A minibinder against dihydroneopterin aldolase

The starting design is an 82-residue minibinder that lays two helices against dihydroneopterin aldolase, a folate-pathway enzyme, here from Alphaproteobacteria. Nothing is measured in a laboratory: structures and outcomes alike are computed.

Target sequence: MPESNLKRHFQLYGIEVICSIGIHQFERDAPQRILIDLDVHLDPDKEPSADNIKEALDYDTVRSAVLELSKSTHFDLQETLARQIFDLVLKMPTVIGVSVRTCKPDVYSDIREAAYILSNC

Starting design: GKKRKKGEKRTPEEKEEELEELARGVEQFGHMADAPLARLARYLRAGDPRSMRLYERDSAFFASWLKRASASLFRWAEDILQ

This is the structural model for those sequences.
């Protein structure tokens, strides 16, 4: 009973990427800074059975895949970027839930961050 | 945005539409220039070693971005008006 109540996740917060995003033409020609935060929820029943990275989801793999996707193409909307990151990470082994926050910190001087969140957890 | 066929001259209506789109882009560019400048000013006021490292990195990126973004806007304006 105690083990069935456990929840496992890790967080990758403050991932900074230079991303081609936005509806204006100059935003295609001059990529902007985007911050990405991830919560990655893991299957409690698939906790590593030994102290071995081969038994665990490697968060460097998660980080690298997200960076590659974010740089792969132009996105008009934060919603599209967030959805693609969400789908990418949710398909990874042991992952049962994902929360993605994408943030444009440089769009208004009187707003610290313009952010969008997509989450199933 | 709408795409104009390569080599085809704009109708007066297409020109008017594109000028409006460009004007909105210029306004957004202004906002996006202001935000990092405000942050750079905060780094300078803070003055601690971490803030100064962030200033150096972010100011270099801003200079590069400013050059690319303004060039994009200028090229589009020239294309519409000529």
């Amino acid at each position: 009973m105690p083990e069935s109540n456990l929840k496992r996740h890790f967080q990758l917060y403050g991932i900074e990427v230079i991303c081609s995003i936005g509806i204006h033409q100059f935003e295609r020609d001059a990529p902007q800074r985007i911050l990405i935060d991830l919560d990655v929820h893991l299957d409690p029943d698939k906790e590593p059975s030994a102290d071995n990275i081969k038994e665990a989801l490697d968060y460097d793999t998660v980080r690298s895949a997200v960076l590659e996707l974010s740089k792969s193409t132009h996105f008009d909307l934060q919603e599209t970027l967030a959805r693609q990151i969400f789908d990418l990470v949710l398909k990874m082994p042991t992952v049962i839930g994902v929360s993605v926050r994408t943030c444009k910190p440089d769009v208004y001087s009187d707003i610290r961050e313009a952010a969008y969140i997509l989450s199933n957890c | 945005g709408k795409k104009r066929k390569k080599g085809e001259k704009r109708t007066p209506e297409e020109k008017e539409e594109e000028l409006e789109e460009l004007a909105r882009g210029v306004e957004q560019f202004g906002h996006m220039a202001d935000a990092p400048l405000a942050r750079l000013a905060r780094y300078l006021r803070a003055g601690d070693p971490r803030s100064m490292r962030l200033y150096e990195r972010d100011s270099a990126f801003f200079a590069s971005w400013l050059k690319r973004a303004s060039a994009s806007l200028f090229r589009w304006a020239e294309d519409i008006l000529q």

The binder's Q28, F29, M32, W65, A69, S72 and L73 gather around the target's F26, which sits in a helix. The binder's first helix also runs along the target loop from D106 to S109, while its second reaches the target's D29 and A30 and the strand residues E16 and I18. Each design below is built on the best so far, the incumbent, and compared with it.

1. Do A35->H and R68->H impair binding? The binder's A35, in the first helix, lies against target D106, Y108 and S109; its R68, in the second, touches target A30 and hydrogen-bonds to the backbone of D29. Yes, predicted binding is badly impaired, and no reliable placement emerges. Histidine may be too bulky for alanine's niche or too short for arginine's job; the pair cannot tell us which.

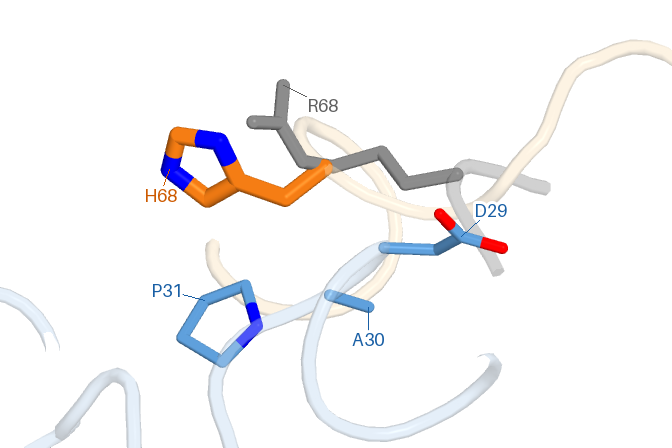
R68->H beside target D29, A30 and P31, with the old side chain gray, the new one orange and the target's residues blue. The close-ups each come from a single predicted structure, whose polar contacts are dashed; the discussion ignores those that don't recur across predictions.

2. Would F29->Q with R39->K mature affinity? In the first helix, F29 rests against target F26, and R39 forms a salt bridge with target D106 near the like-charged R33. No, predicted affinity erodes sharply, and the binder's position becomes uncertain. Since lysine keeps the charge, the lost aromatic contact is the likelier cause, though neither replacement is tested alone.

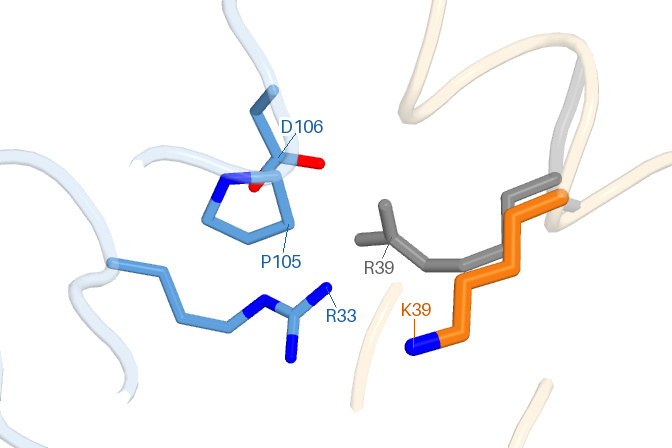
R39->K laid onto the earlier design's pose, with target R33, P105 and D106.

3. Is a design with G25->L, F29->Y and A35->E an improvement? The binder's G25 grazes target H24 and F26, F29 meets that same F26, and A35 faces the loop at D106. No, it is a long step backward in the prediction, with no dependable complex. All three side chains grow, so crowding is plausible, and glutamate would also bring negative charge toward target D106.

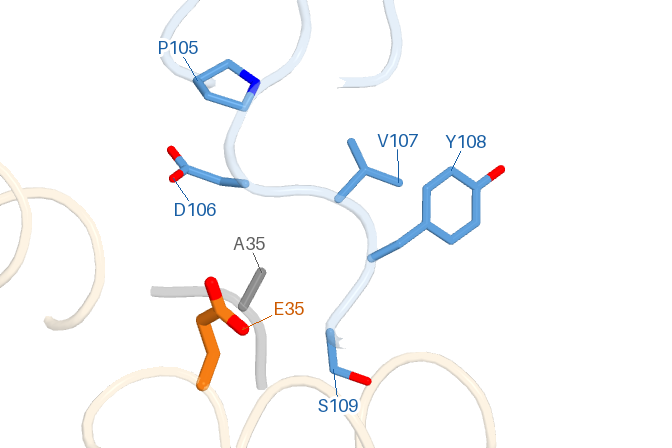
A35->E with the target loop from P105 to S109.

4. What follows for binding from R45->A, R57->K and L81->M? The binder's R45 and L81 have no lasting contact with the target, while R57, in the second helix, pairs with target E16 close to R33. Predicted binding is enhanced, and this design becomes the incumbent. K57 keeps the salt bridge, and A45 and M81 stay clear of the target. The binder's Q28 gains a hydrogen bond to the backbone of target V107, and H31 one to S109, while A35 leaves Y108. Lysine no longer sits close to target R33 in this model, which may ease repulsion, but no single replacement can take the credit.

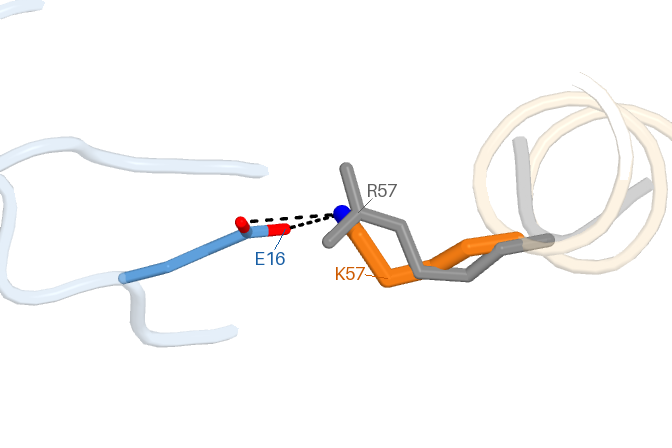
R57->K beside target E16.

5. Say we engineer R39->D, where the arginine pairs with target D106 near R33: gain, loss or no real change? A large predicted loss, leaving no trustworthy binding position. The likely reason is that attraction to target D106 turns into repulsion between carboxylates.

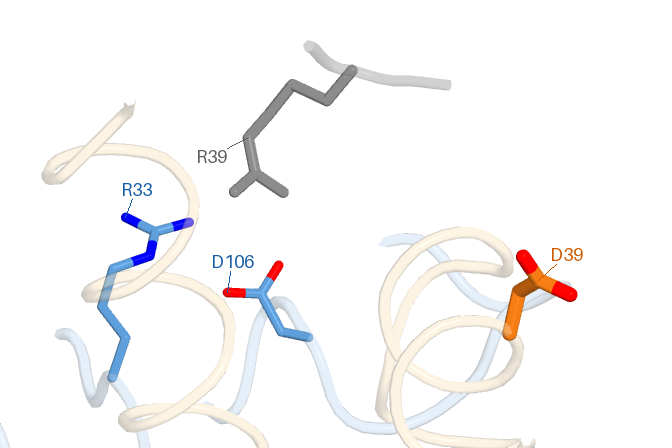
R39->D laid onto the earlier design's pose, with target R33 and D106.

6. Do D34->F and L73->H impair binding? The binder's D34 touches target S109 from the first helix, and L73 touches target F26 from the second. Yes, severely, by prediction; the binder finds no settled position. Histidine is a polar stand-in for leucine in the greasy cluster, and phenylalanine is a poor partner for serine's hydroxyl, so either could be responsible.

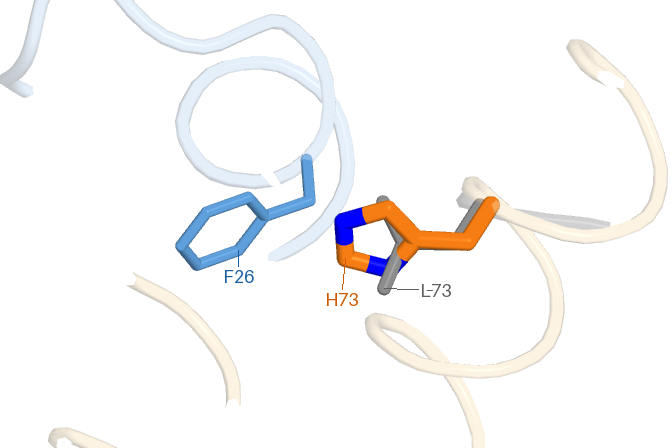
L73->H beside target F26.

7. Would G25->Q, H31->S and W65->Y together mature affinity? The binder's G25 skims target H24 and F26, and H31 leans on target Y108 while hydrogen-bonding to S109. Its W65 covers target F26 and A30 and bonds to the A30 backbone. No, predicted affinity falls steeply, and the model offers no convincing arrangement. Shrinking H31 and W65 probably gives up surface on both helices, while glutamine may crowd the space glycine leaves.

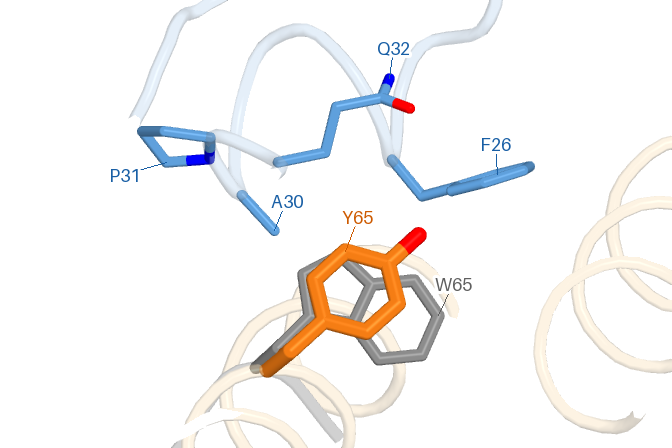
W65->Y with target F26, A30, P31 and Q32.

8. Does F29->I with S72->K improve on the incumbent? Both binder residues touch target F26, and S72, in the second helix, also hydrogen-bonds to target D29. No, the prediction is far worse and the placement unreliable. Lysine could in principle pair with aspartate, but may not fit where serine does, and isoleucine lacks phenylalanine's flat face.

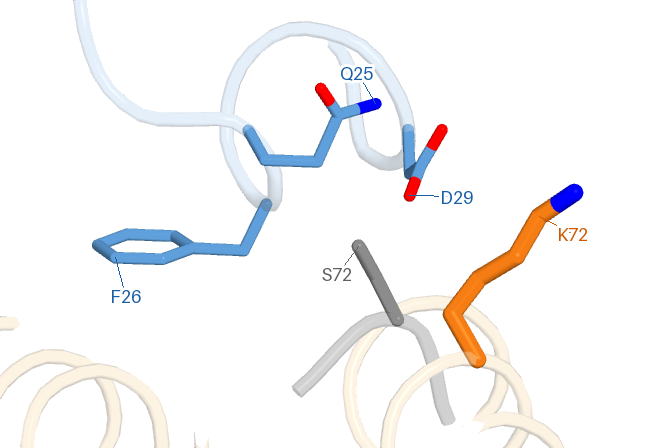
S72->K with target Q25, F26 and D29.

9. What do G25->D, A35->G and R68->H do to binding? In the incumbent, G25 brushes target H24 and F26, A35 touches target D106, and R68 touches target A30. Predicted binding is greatly reduced, without a credible complex. Glycine removes a methyl group and tends to loosen a helix, while aspartate puts charge beside a hydrophobic ring. Either might matter, as might the histidine.

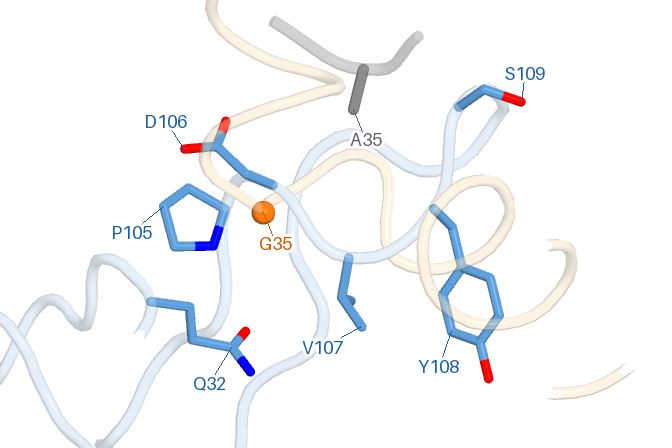
A35->G laid onto the earlier design's pose, with target Q32 and P105 through S109.

10. Say we introduce R24->P, K57->E and R68->Q: gain, loss or no real change? The binder's R24 only just reaches target H24, K57 pairs with target E16, and R68 lies against target A30. A heavy predicted loss, with the binder's position unresolved. Proline may disrupt the first helix, and glutamate would repel target E16, so this says little about the glutamine itself.

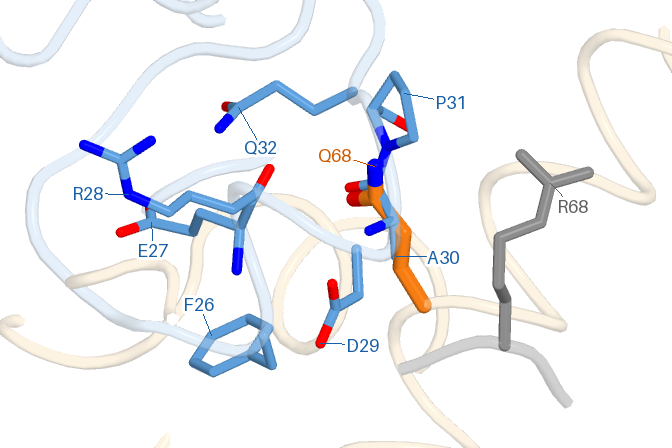
R68->Q laid onto the earlier design's pose, with target F26 through Q32.

11. Does R39->S, replacing the arginine near target D106 and R33, impair binding? No, predicted binding is left about intact, and the incumbent stays. S39 makes no persistent contact. The binder's D58 gains a salt bridge with target R33 and A35 returns to Y108, while Q28 and H31 lose hydrogen bonds to V107 and S109. The bridge to D106 thus looks dispensable, which suggests that aspartate's trouble in design 5 is the charge it adds.

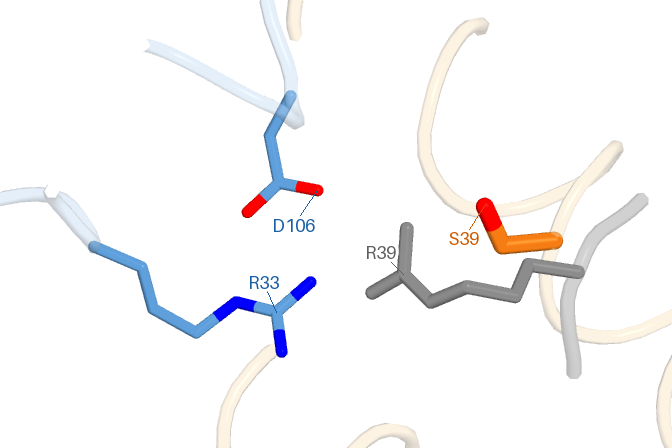
R39->S with target R33 and D106.

12. Would W76->Q, near the end of the second helix where tryptophan rests on target Q25, mature affinity? Yes, predicted affinity rises, giving a new incumbent. Q76 makes only glancing contact with target Q25. Across the interface, the binder's D34 gains a hydrogen bond to target S109, A35 meets Y108 and P36 meets D106, while Q28 and H31 lose hydrogen bonds to V107 and S109. A polar side chain may suit this edge better, perhaps letting the binder settle differently against the loop.

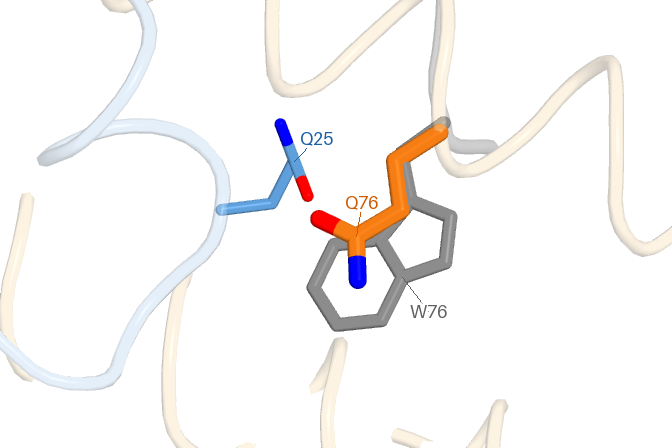
W76->Q beside target Q25.

13. Is M32->R an improvement, given that this first-helix methionine nestles among target F26, E27, Q32 and V107? No, it is a large predicted step backward. R32 still touches target F26 and V107, and adds a salt bridge with E27 and a hydrogen bond to Q32, but comes near the positive K104. Burying a charge, with a like charge nearby, probably costs more than the new bonds repay.

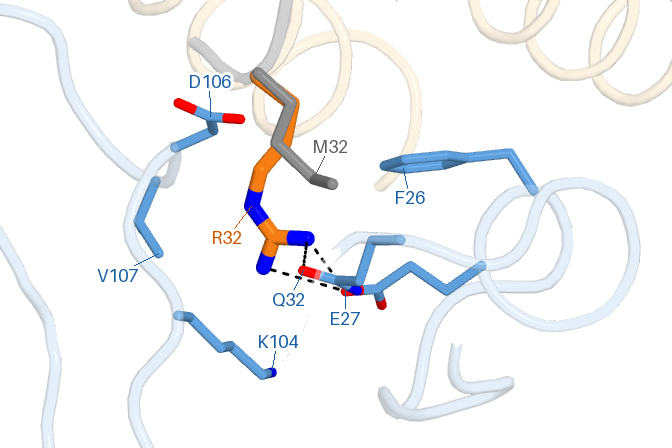
M32->R with target F26, E27, Q32, K104, D106 and V107.

14. How does binding respond to Q28->H with M32->Q? The binder's Q28 lies against target H24 and F26, and M32 fills the space among target F26, E27, Q32 and V107. Predicted binding is much reduced. H28 keeps the old contacts and adds a hydrogen bond to target E27, whereas the glutamine at 32 loses methionine's packing and only hydrogen-bonds to the target's Q32. Together with design 13, this suggests that position 32 needs a nonpolar side chain, although the histidine may contribute.

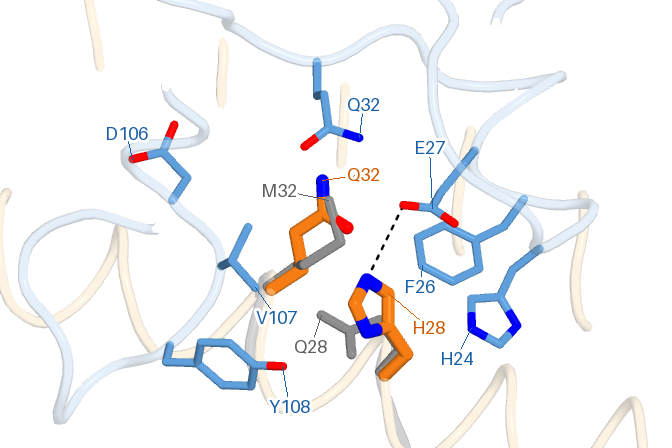
M32->Q and Q28->H with target H24, F26, E27, Q32 and D106 through Y108.

15. Say we make P36->M and A38->S in the first helix, where P36 touches target D106 and A38 has no regular target partner: gain, loss or no real change? A large predicted gain, and the design takes over as incumbent. M36 keeps the contact with D106, and S38 lightly brushes target S109. The binder's Q28 and R39 gain hydrogen bonds to the backbones of target V107 and P105, while W65 loses its bond to A30. Removing proline may let the helix fit the loop better, but the serine's share is unknown.

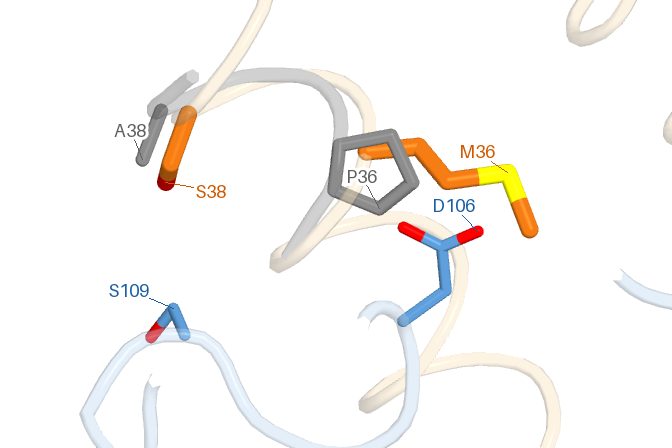
P36->M and A38->S with target D106 and S109.

16. Does Q76->L, where the binder's glutamine only skims target Q25, impair binding? Yes, predicted binding is strongly impaired, and glutamine stays. L76 touches target Q25 just as lightly, so the contacts do not explain the drop. That glutamine outdoes both tryptophan and leucine suggests a preference for polarity here.

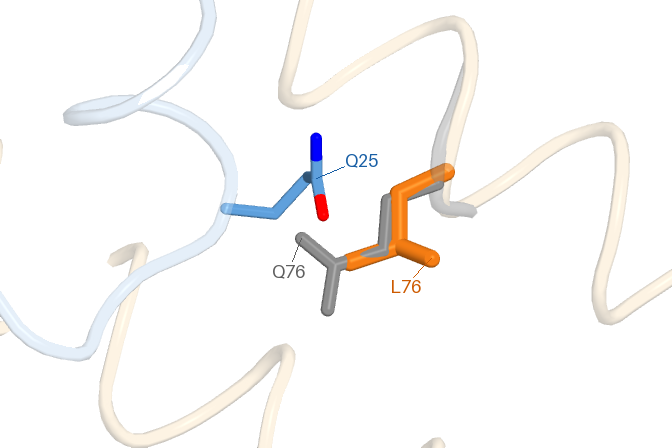
Q76->L beside target Q25.

The best overall is design 15, which carries P36->M, A38->S, R45->A, R57->K, W76->Q and L81->M. Its interface is modelled with confidence, and it is predicted to bind far better than the start.

Final design: GKKRKKGEKRTPEEKEEELEELARGVEQFGHMADAMLSRLARYLAAGDPRSMRLYEKDSAFFASWLKRASASLFRQAEDIMQ

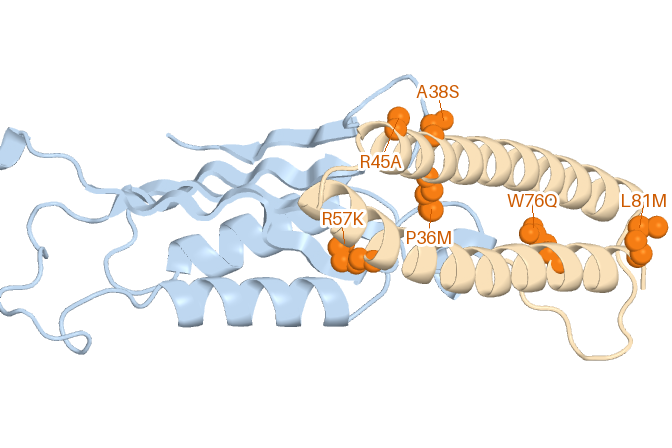
The whole final complex, with the target pale blue, the binder pale orange and the side chains that differ from the start as orange spheres.

What, then, does this target want? The predictions favor a largely hydrophobic collar around its F26, made from the binder's F29, M32, W65 and L73, with Q28 and the small S72 at the rim. The case for methionine at 32 is the most direct, since the others change only in combination. Along the target's P105 to S109 loop, they favor H31 against Y108, D34 bonding to S109, a small A35, and M36 together with S38. Position 39 accepts arginine or serine, and position 76 does best with polar glutamine. The best design also matches charges, setting the binder's K57, D58 and R75 against the target's E16, R33 and D29.

The predictions disfavor arginine at 32, even with its extra bonds, aspartate at 39 and hydrophobic side chains at 76. With less certainty, because these replacements come in groups, they also argue against enlarging G25, replacing A35 or R68, and reversing the charge at 57.